A surface that mixes charged side chains, exposed backbone and hydrophobic patches sets a binder a chemical problem: polar groups that lose their water need new partners, while nonpolar groups need a close fit. Here that surface belonged to a PEP-utilising enzyme mobile domain-containing protein from Bacteria candidate phyla, and the binder was an antibody Fv. All structures and binding changes below were computed predictions, not observations.

The target sequence: MQQIKGFAGSQGSVTDIARVLLDINEIGKFEAGNILVTVSTSPQWTPIMRLASAIVTDIGGSLSHAAIVSREFGIPAVVGTKKATKTIKDGQKITVDGSKGIVYLS

The starting heavy chain (HC) and light chain (LC): VH: QVQLQQPGAELVRPGASVKLSCKASGYTFTDYYMNWFKQRPDQGLEWIGRIYPYSLRTHYNQKFKDKAILTVDRSSSTAYMQLSSLTSEDSAVYYCTRVDAYKSAETPFEYWGQGTSVTVSS VL: DVVMTQTPLSLPVSLGDQASISCRSSQTLLQLLLMNHYHWYLQKPGQSPKLLIYKVSNRASGVPDRFSGSGSGTDFTLKISRVEAEDLGVYFCSQKVQFPFTFGGGTKLEIK

A model of the two together, with the target as the first chain:
């Protein structure tokens, strides 16, 4: 089972469909309950983050927007993976372990 | 051929629990979210929640979080909804409907079971 | 919750009439997502809902071209250019953007 390591952004574990969004203009593909996989997040992403079951980012640490907002919403998050958007395929089933800072690929 | 088979009717007592079934066939059960709806005669459709059979992940309408429990049996490709503490307000037709998990954002609720009519009689 | 408000609740028609049903969502947040997740269903007595129009304006397989959908923002419309007897029933609009997924209260299309 392939793994992607990052930092523990927000505790919890979720398995669901990944939606890889590289650009805010792609948000039309996102549905409530999807796992958001993106490069980084900023305030314009906050509405879509509220819909997510988990969040995975390439960039960021424990004080990044993605980590802070995910803790506020109670959503598992793994941040600073460096390569999640390049490794995870859109529509892939993944497990986000925000407590361990690990994403498991299936 | 895709089929979602539901029992036609259930008669239950107030205060009891009932477990409704939705038996799926003709597709890969674990690739599709299973959604549940309630419909009373004088009201529209209410989404109760969904379960992802692959991971057992559930999402509930907050209105139903203390009323409904969604489960699956992967070996029989059957989804279940248990309703507890039944009252006359729970008398309704209950539908299951599947949605492709990969394309869920792009796909409406197209395939529906025929519904189970639950009657709670005192 | 996103409230879907349909008007009218009852729409009496004569066969051959044009019919128009409106649906309005209570929220404009993430409007781009709503356009992809607005759908129309027809439910005939004793039957489960049947998909009619998806993503605002696309007819489902087997749906006659007398049905058309349109809309933008929070306002959406279903039109039937010439009502036939098989079109009678209850029409629902829906959103599938955010939890809970919600349907409008329904519009009953019926003979005068």
């Amino acid at each position: 089972m392939q793994q992607i390591k990052g930092f523990a952004g927000s505790q919890g574990s979720v398995t669901d469909i990944a939606r890889v969004l590289l650009d805010i203009n792609e948000i039309g593909k996102f549905e409530a309950g999807n796992i958001l996989v993106t490069v980084s997040t900023s305030p314009q992403w906050t509405p879509i983050m509220r819909l997510a079951s988990a969040i995975v980012t390439d960039i960021g640490g424990s004080l990044s927007h993605a980590a802070i907002v995910s803790r506020e919403f109670g959503i598992p998050a793994v941040v600073g993976t460096k390569k999640a958007t390049k490794t995870i395929k859109d529509g892939q089933k993944i497990t986000v372990d925000g407590s361990k800072g690990i994403v498991y690929l299936s | 051929q895709v089929q979602l088979q539901q029992p036609g009717a259930e008669l239950v007592r107030p205060g009891a629990s009932v477990k409704l079934s939705c038996k799926a066939s003709g597709y890969t059960f674990t690739d599709y979210y299973m959604n549940w709806f309630k419909q009373r005669p004088d009201q529209g459709l209410e989404w109760i929640g969904r379960i992802y059979p692959y991971s057992l992940r559930t999402h509930y309408n907050q209105k139903f979080k203390d009323k409904a429990i969604l489960t699956v049996d992967r070996s029989s490709s059957t989804a279940y909804m248990q309703l507890s503490s039944l009252t006359s307000e729970d008398s309704a037709v209950y539908y299951c409907t599947r949605v492709d998990a990969y394309k869920s954002a792009e796909t409406p609720f197209e395939y529906w079971g025929q519904g189970t009519s639950v009657t709670v009689s005192s | 919750d996103v409230v879907m408000t349909q008007t009218p609740l009852s729409l009496p028609v004569s066969l051959g009439d044009q019919a128009s049903i409106s649906c309005r969502s209570s929220q404009t947040l993430l409007q781009l997502l709503l356009m992809n997740h607005y759908h129309w269903y027809l439910q005939k007595p004793g039957q489960s809902p049947k998909l009619l129009i998806y993503k605002v304006s696309n007819r489902a397989s087997g749906v006659p071209d007398r049905f058309s959908g349109s809309g933008s923002g929070t306002d959406f419309t279903l039109k039937i250019s010439r009502v036939e007897a098989e079109d009678l029933g209850v029409y629902f609009c829906s959103q599938k953007v955010q939890f809970p997924f919600t349907f409008g209260g329904g519009t009953k299309l019926e003979i005068k």

Numbering ran sequentially along each chain, and residues without an HC or LC label belong to the target. Each variant was built on and compared with the template, meaning the best design so far.

All told, the variant combining HC Y33S and HC S55R was predicted to bind far more weakly. HC Tyr33 had lain against Asp16 and hydrogen-bonded to it, while HC Ser55 had bonded to the backbone of Thr15. No reliable binding mode emerged for the variant. Losing the ring or crowding the serine's site could each have been responsible.

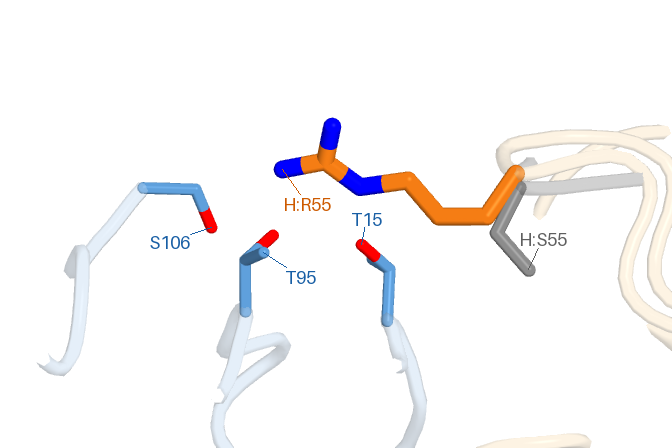
HC S55R overlaid on the template's pose near Thr15, Thr95 and Ser106, with the old side chain gray, the new one orange and target residues blue. Each close-up shows one of several predicted models, with close polar atoms joined by dashes; only those that persist from model to model count as bonds in the text.

Carrying HC Y102E and LC V97I, the binder improved in predicted binding and became the template. HC Glu102 kept the tyrosine's contact with Gly91 and its backbone hydrogen bond to Arg19. LC Val97 had only grazed Ala32 and Leu51, whereas LC Ile97 made a backbone-to-backbone bond with Ala32. HC Arg57 also gained a bond to Ser53. Neither edit could be credited alone.

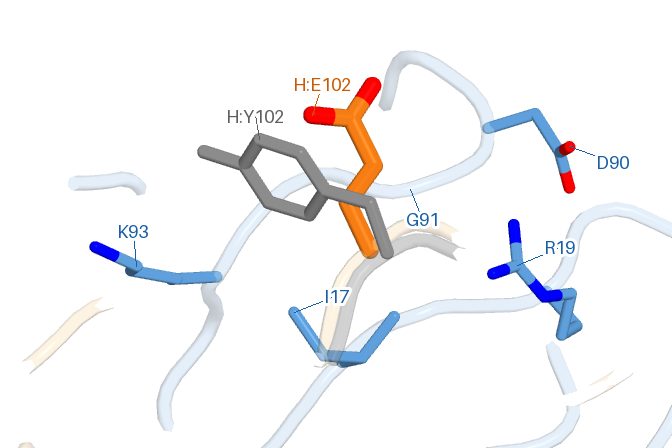
HC Y102E beside Ile17, Arg19, Asp90, Gly91 and Lys93.

Changing LC Leu32 to methionine (L32M) left the modelled hold neither tighter nor looser. The leucine's contact with Ile27 disappeared, as did that of LC Leu33 with Gly28, suggesting that these contributed little.

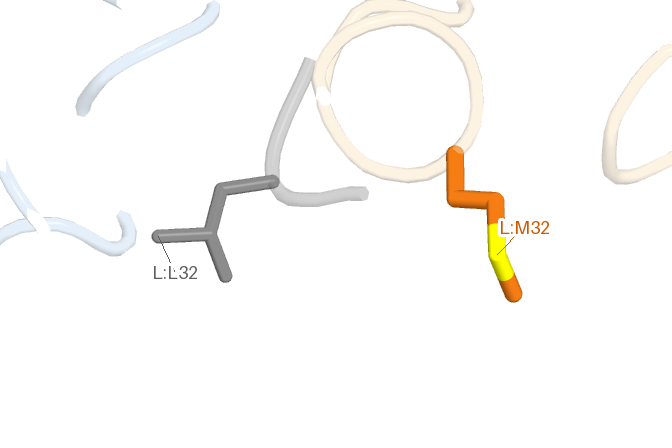
LC L32M, with the old binder overlaid on the new pose and no target residue near enough to draw.

With HC S55N and LC H37F introduced, predicted affinity fell sharply. HC Ser55 had been bonded to Thr15, and LC His37 had brushed Gly28 and Phe30. The variant could not be placed with confidence, so the effects of enlarging the serine and removing the histidine's polarity remained entangled.

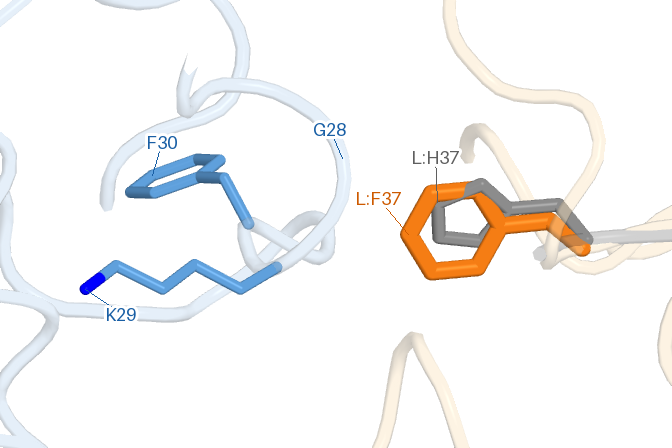
LC H37F overlaid on the template's pose near Gly28, Lys29 and Phe30.

The HC R57Y variant was predicted to bind more weakly. Tyrosine still rested on Val14 but lacked the arginine's hydrogen bond to Ser53. The rigid ring may have been poorly placed to find a replacement polar partner.

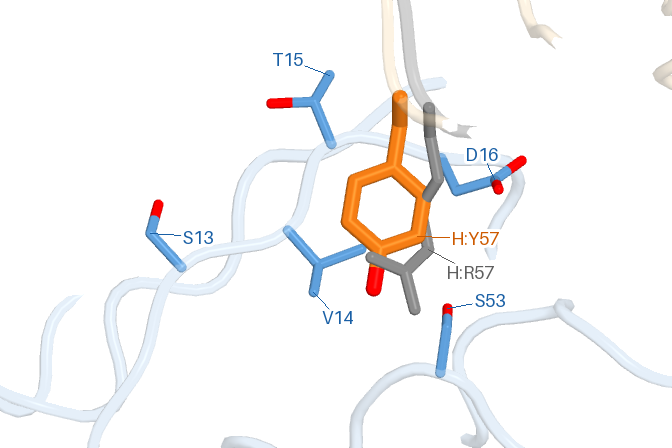
HC R57Y beside Val14, Thr15, Asp16 and Ser53.

Carrying HC S55A, the binder was essentially unchanged in computed binding. Alanine stayed against Thr15 but had no hydroxyl to offer its backbone. That hydrogen bond thus appeared dispensable, perhaps because it barely repaid the cost of removing water.

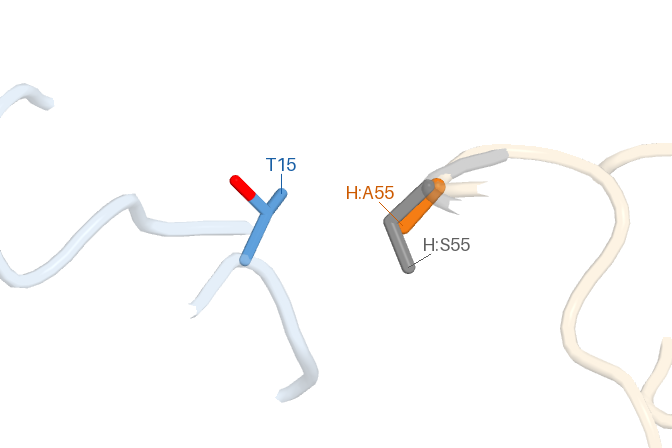
HC S55A beside Thr15.

The edit LC L32V made no appreciable difference to the modelled hold. The shorter valine lost touch with Ile27, and LC Leu33 left Gly28, but LC Leu34 settled against both. Neighbouring leucines in this loop seemed able to stand in for one another.

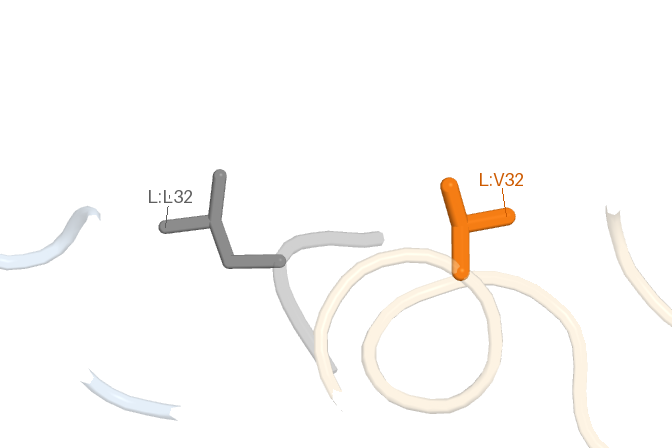
LC L32V, with the old binder overlaid on the new pose and no target residue within drawing range.

With HC R57N introduced, predicted affinity rose, and this variant became the template. Asparagine gave up the arginine's contacts with Val14 and Ser53 and hydrogen-bonded to Asp16, while LC Leu29 came to rest on Pro47. Since both tyrosine and asparagine lost the Ser53 bond, that loss could not explain their opposite outcomes. The likelier distinction was that the compact amide found a new partner.

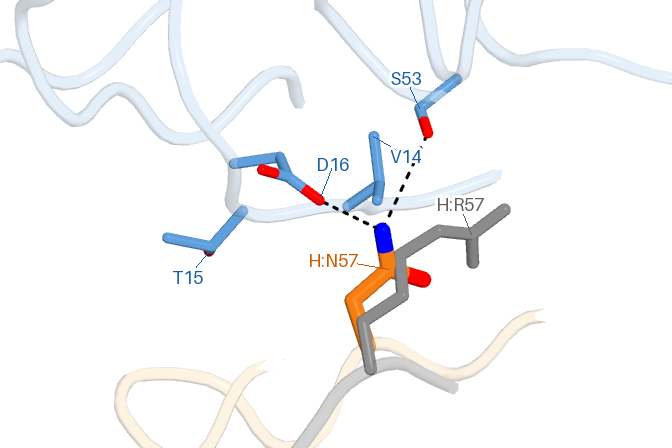
HC R57N beside Val14, Thr15, Asp16 and Ser53.

All told, the HC S55L variant was predicted to bind far more weakly. Where serine had nestled against Thr15, leucine yielded no dependable model of the complex. Alanine had been tolerated without a hydroxyl, so bulk was the probable cause. Crowding would also fit the earlier variants with arginine or asparagine here, although each had carried another edit.

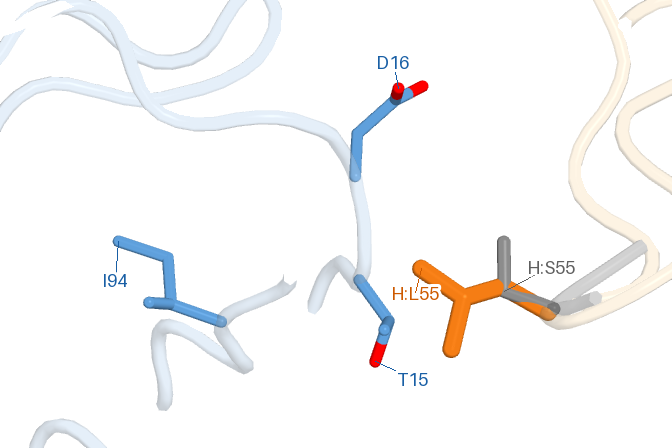
HC S55L overlaid on the template's pose near Thr15, Asp16 and Ile94.

Carrying LC K96R, the binder matched the template in predicted binding. Arginine preserved the lysine's salt bridge to Glu31, although LC Phe101 lost contact with that glutamate. Either positive side chain apparently served.

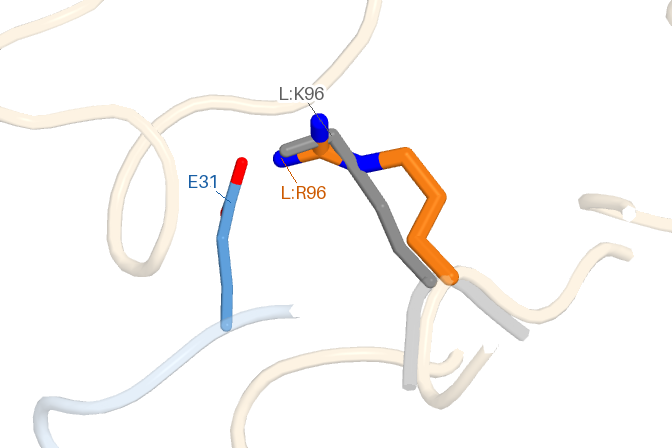
LC K96R beside Glu31.

The change LC N36K neither tightened nor loosened the computed hold. The longer lysine lay against Gly28, which asparagine had only skimmed in the template, and LC Leu34 reached Ile27. Added contact in this loop did not necessarily bring a benefit.

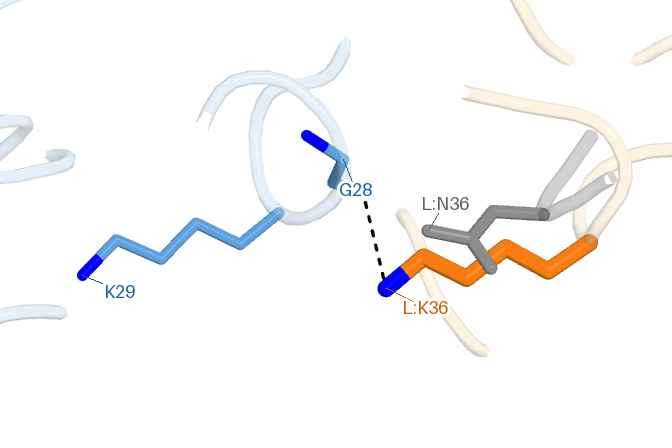
LC N36K beside Gly28 and Lys29.

With HC H59L introduced, predicted affinity dropped steeply. Histidine had hydrogen-bonded to Ser53, whereas leucine made only glancing contact with Gly33 and Ser53. Its nonpolar side chain presumably left the serine hydroxyl short of a partner without packing well enough to compensate.

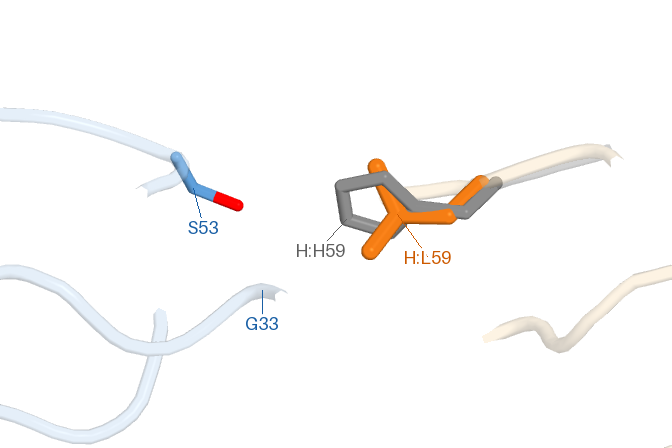
HC H59L beside Gly33 and Ser53.

Overall, the HC Y54D variant was predicted to bind more weakly. The tyrosine had covered Thr15 and Lys93. Aspartate kept only the lysine, forming a salt bridge with it, while HC Asp31 lost its own bridge to Lys93 and LC Leu29 left Pro47. The edit seemed to have traded one ion pair for another while sacrificing aromatic packing.

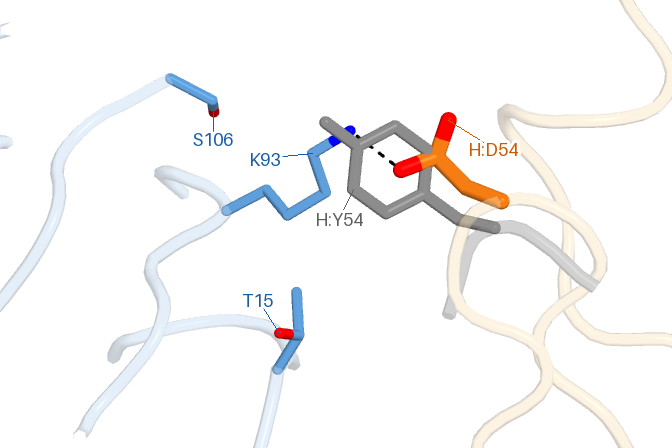
HC Y54D beside Thr15, Lys93 and Ser106.

Carrying HC P108G, the binder was greatly improved in predicted binding and became the template. Neither proline nor glycine made a lasting contact with the target. The visible changes were in the light chain, where LC Leu32 met Pro47, and LC Leu34 and LC Met35 replaced LC Leu33 against Ile27. Freeing the backbone of the third HC binding loop may have let the neighbouring LC loop seat better, but the contacts did not establish a mechanism.

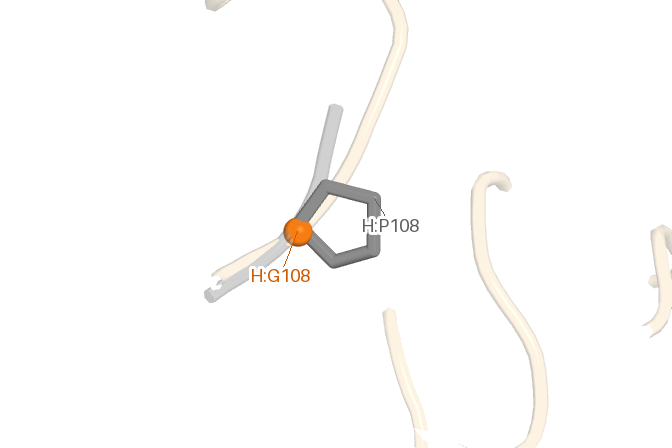
HC P108G, with no target residue close enough to draw.

The edit HC K103N left the modelled hold about the same. Both side chains only brushed Arg19, and a new hydrogen bond from LC Gln31 to the backbone of Gln44 brought no evident gain. The lysine's charge seemed to matter little.

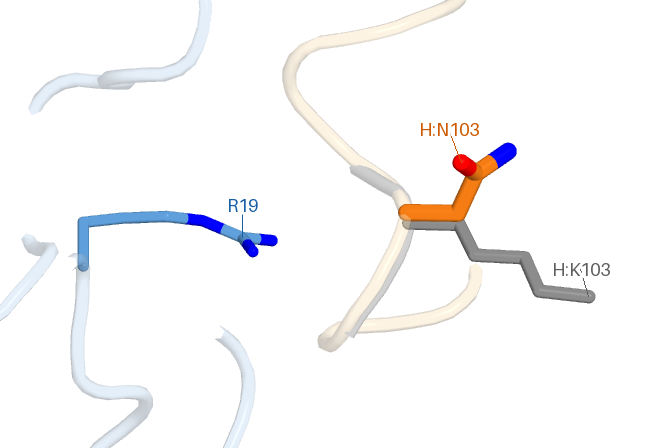
HC K103N beside Arg19.

The best design overall carried HC R57N, HC Y102E, HC P108G and LC V97I, and was predicted to bind far more strongly than the starting Fv.

Its sequence: VH: QVQLQQPGAELVRPGASVKLSCKASGYTFTDYYMNWFKQRPDQGLEWIGRIYPYSLNTHYNQKFKDKAILTVDRSSSTAYMQLSSLTSEDSAVYYCTRVDAEKSAETGFEYWGQGTSVTVSS VL: DVVMTQTPLSLPVSLGDQASISCRSSQTLLQLLLMNHYHWYLQKPGQSPKLLIYKVSNRASGVPDRFSGSGSGTDFTLKISRVEAEDLGVYFCSQKIQFPFTFGGGTKLEIK

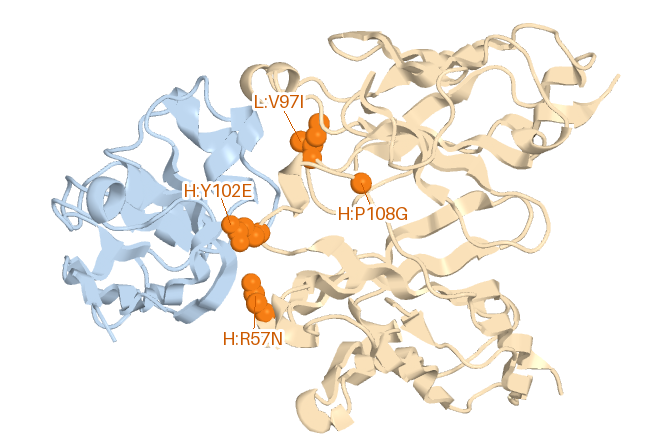
The final complex, with the target pale blue, the binder pale orange and side chains that differ from the start as orange spheres.

For this target, the predictions favored a polar core flanked by nonpolar packing. In the final model, Asp16 accepted hydrogen bonds from HC Tyr33 and HC Asn57, and that asparagine also reached Val14 and Ser53. Glu31 was held by HC Arg50, HC Ser104 and LC Lys96, with arginine an acceptable substitute for the lysine. Ser53 appeared to need a hydrogen-bonding partner at HC 59, where histidine served. Thr15 and Lys93 suited an aromatic ring at HC 54, with HC Asp31 supplying the opposite charge, and HC 55 needed to stay as small as serine or alanine.

Away from that core, hydrophobic residues of the first LC loop covered Ile27 and Pro47 and tolerated some rearrangement, while glycine was strongly preferred to proline at HC 108. The predictions argued against bulk at HC 55, tyrosine at HC 57, leucine at HC 59, and replacing the ring at HC 54 with an acid that competed for an already paired lysine.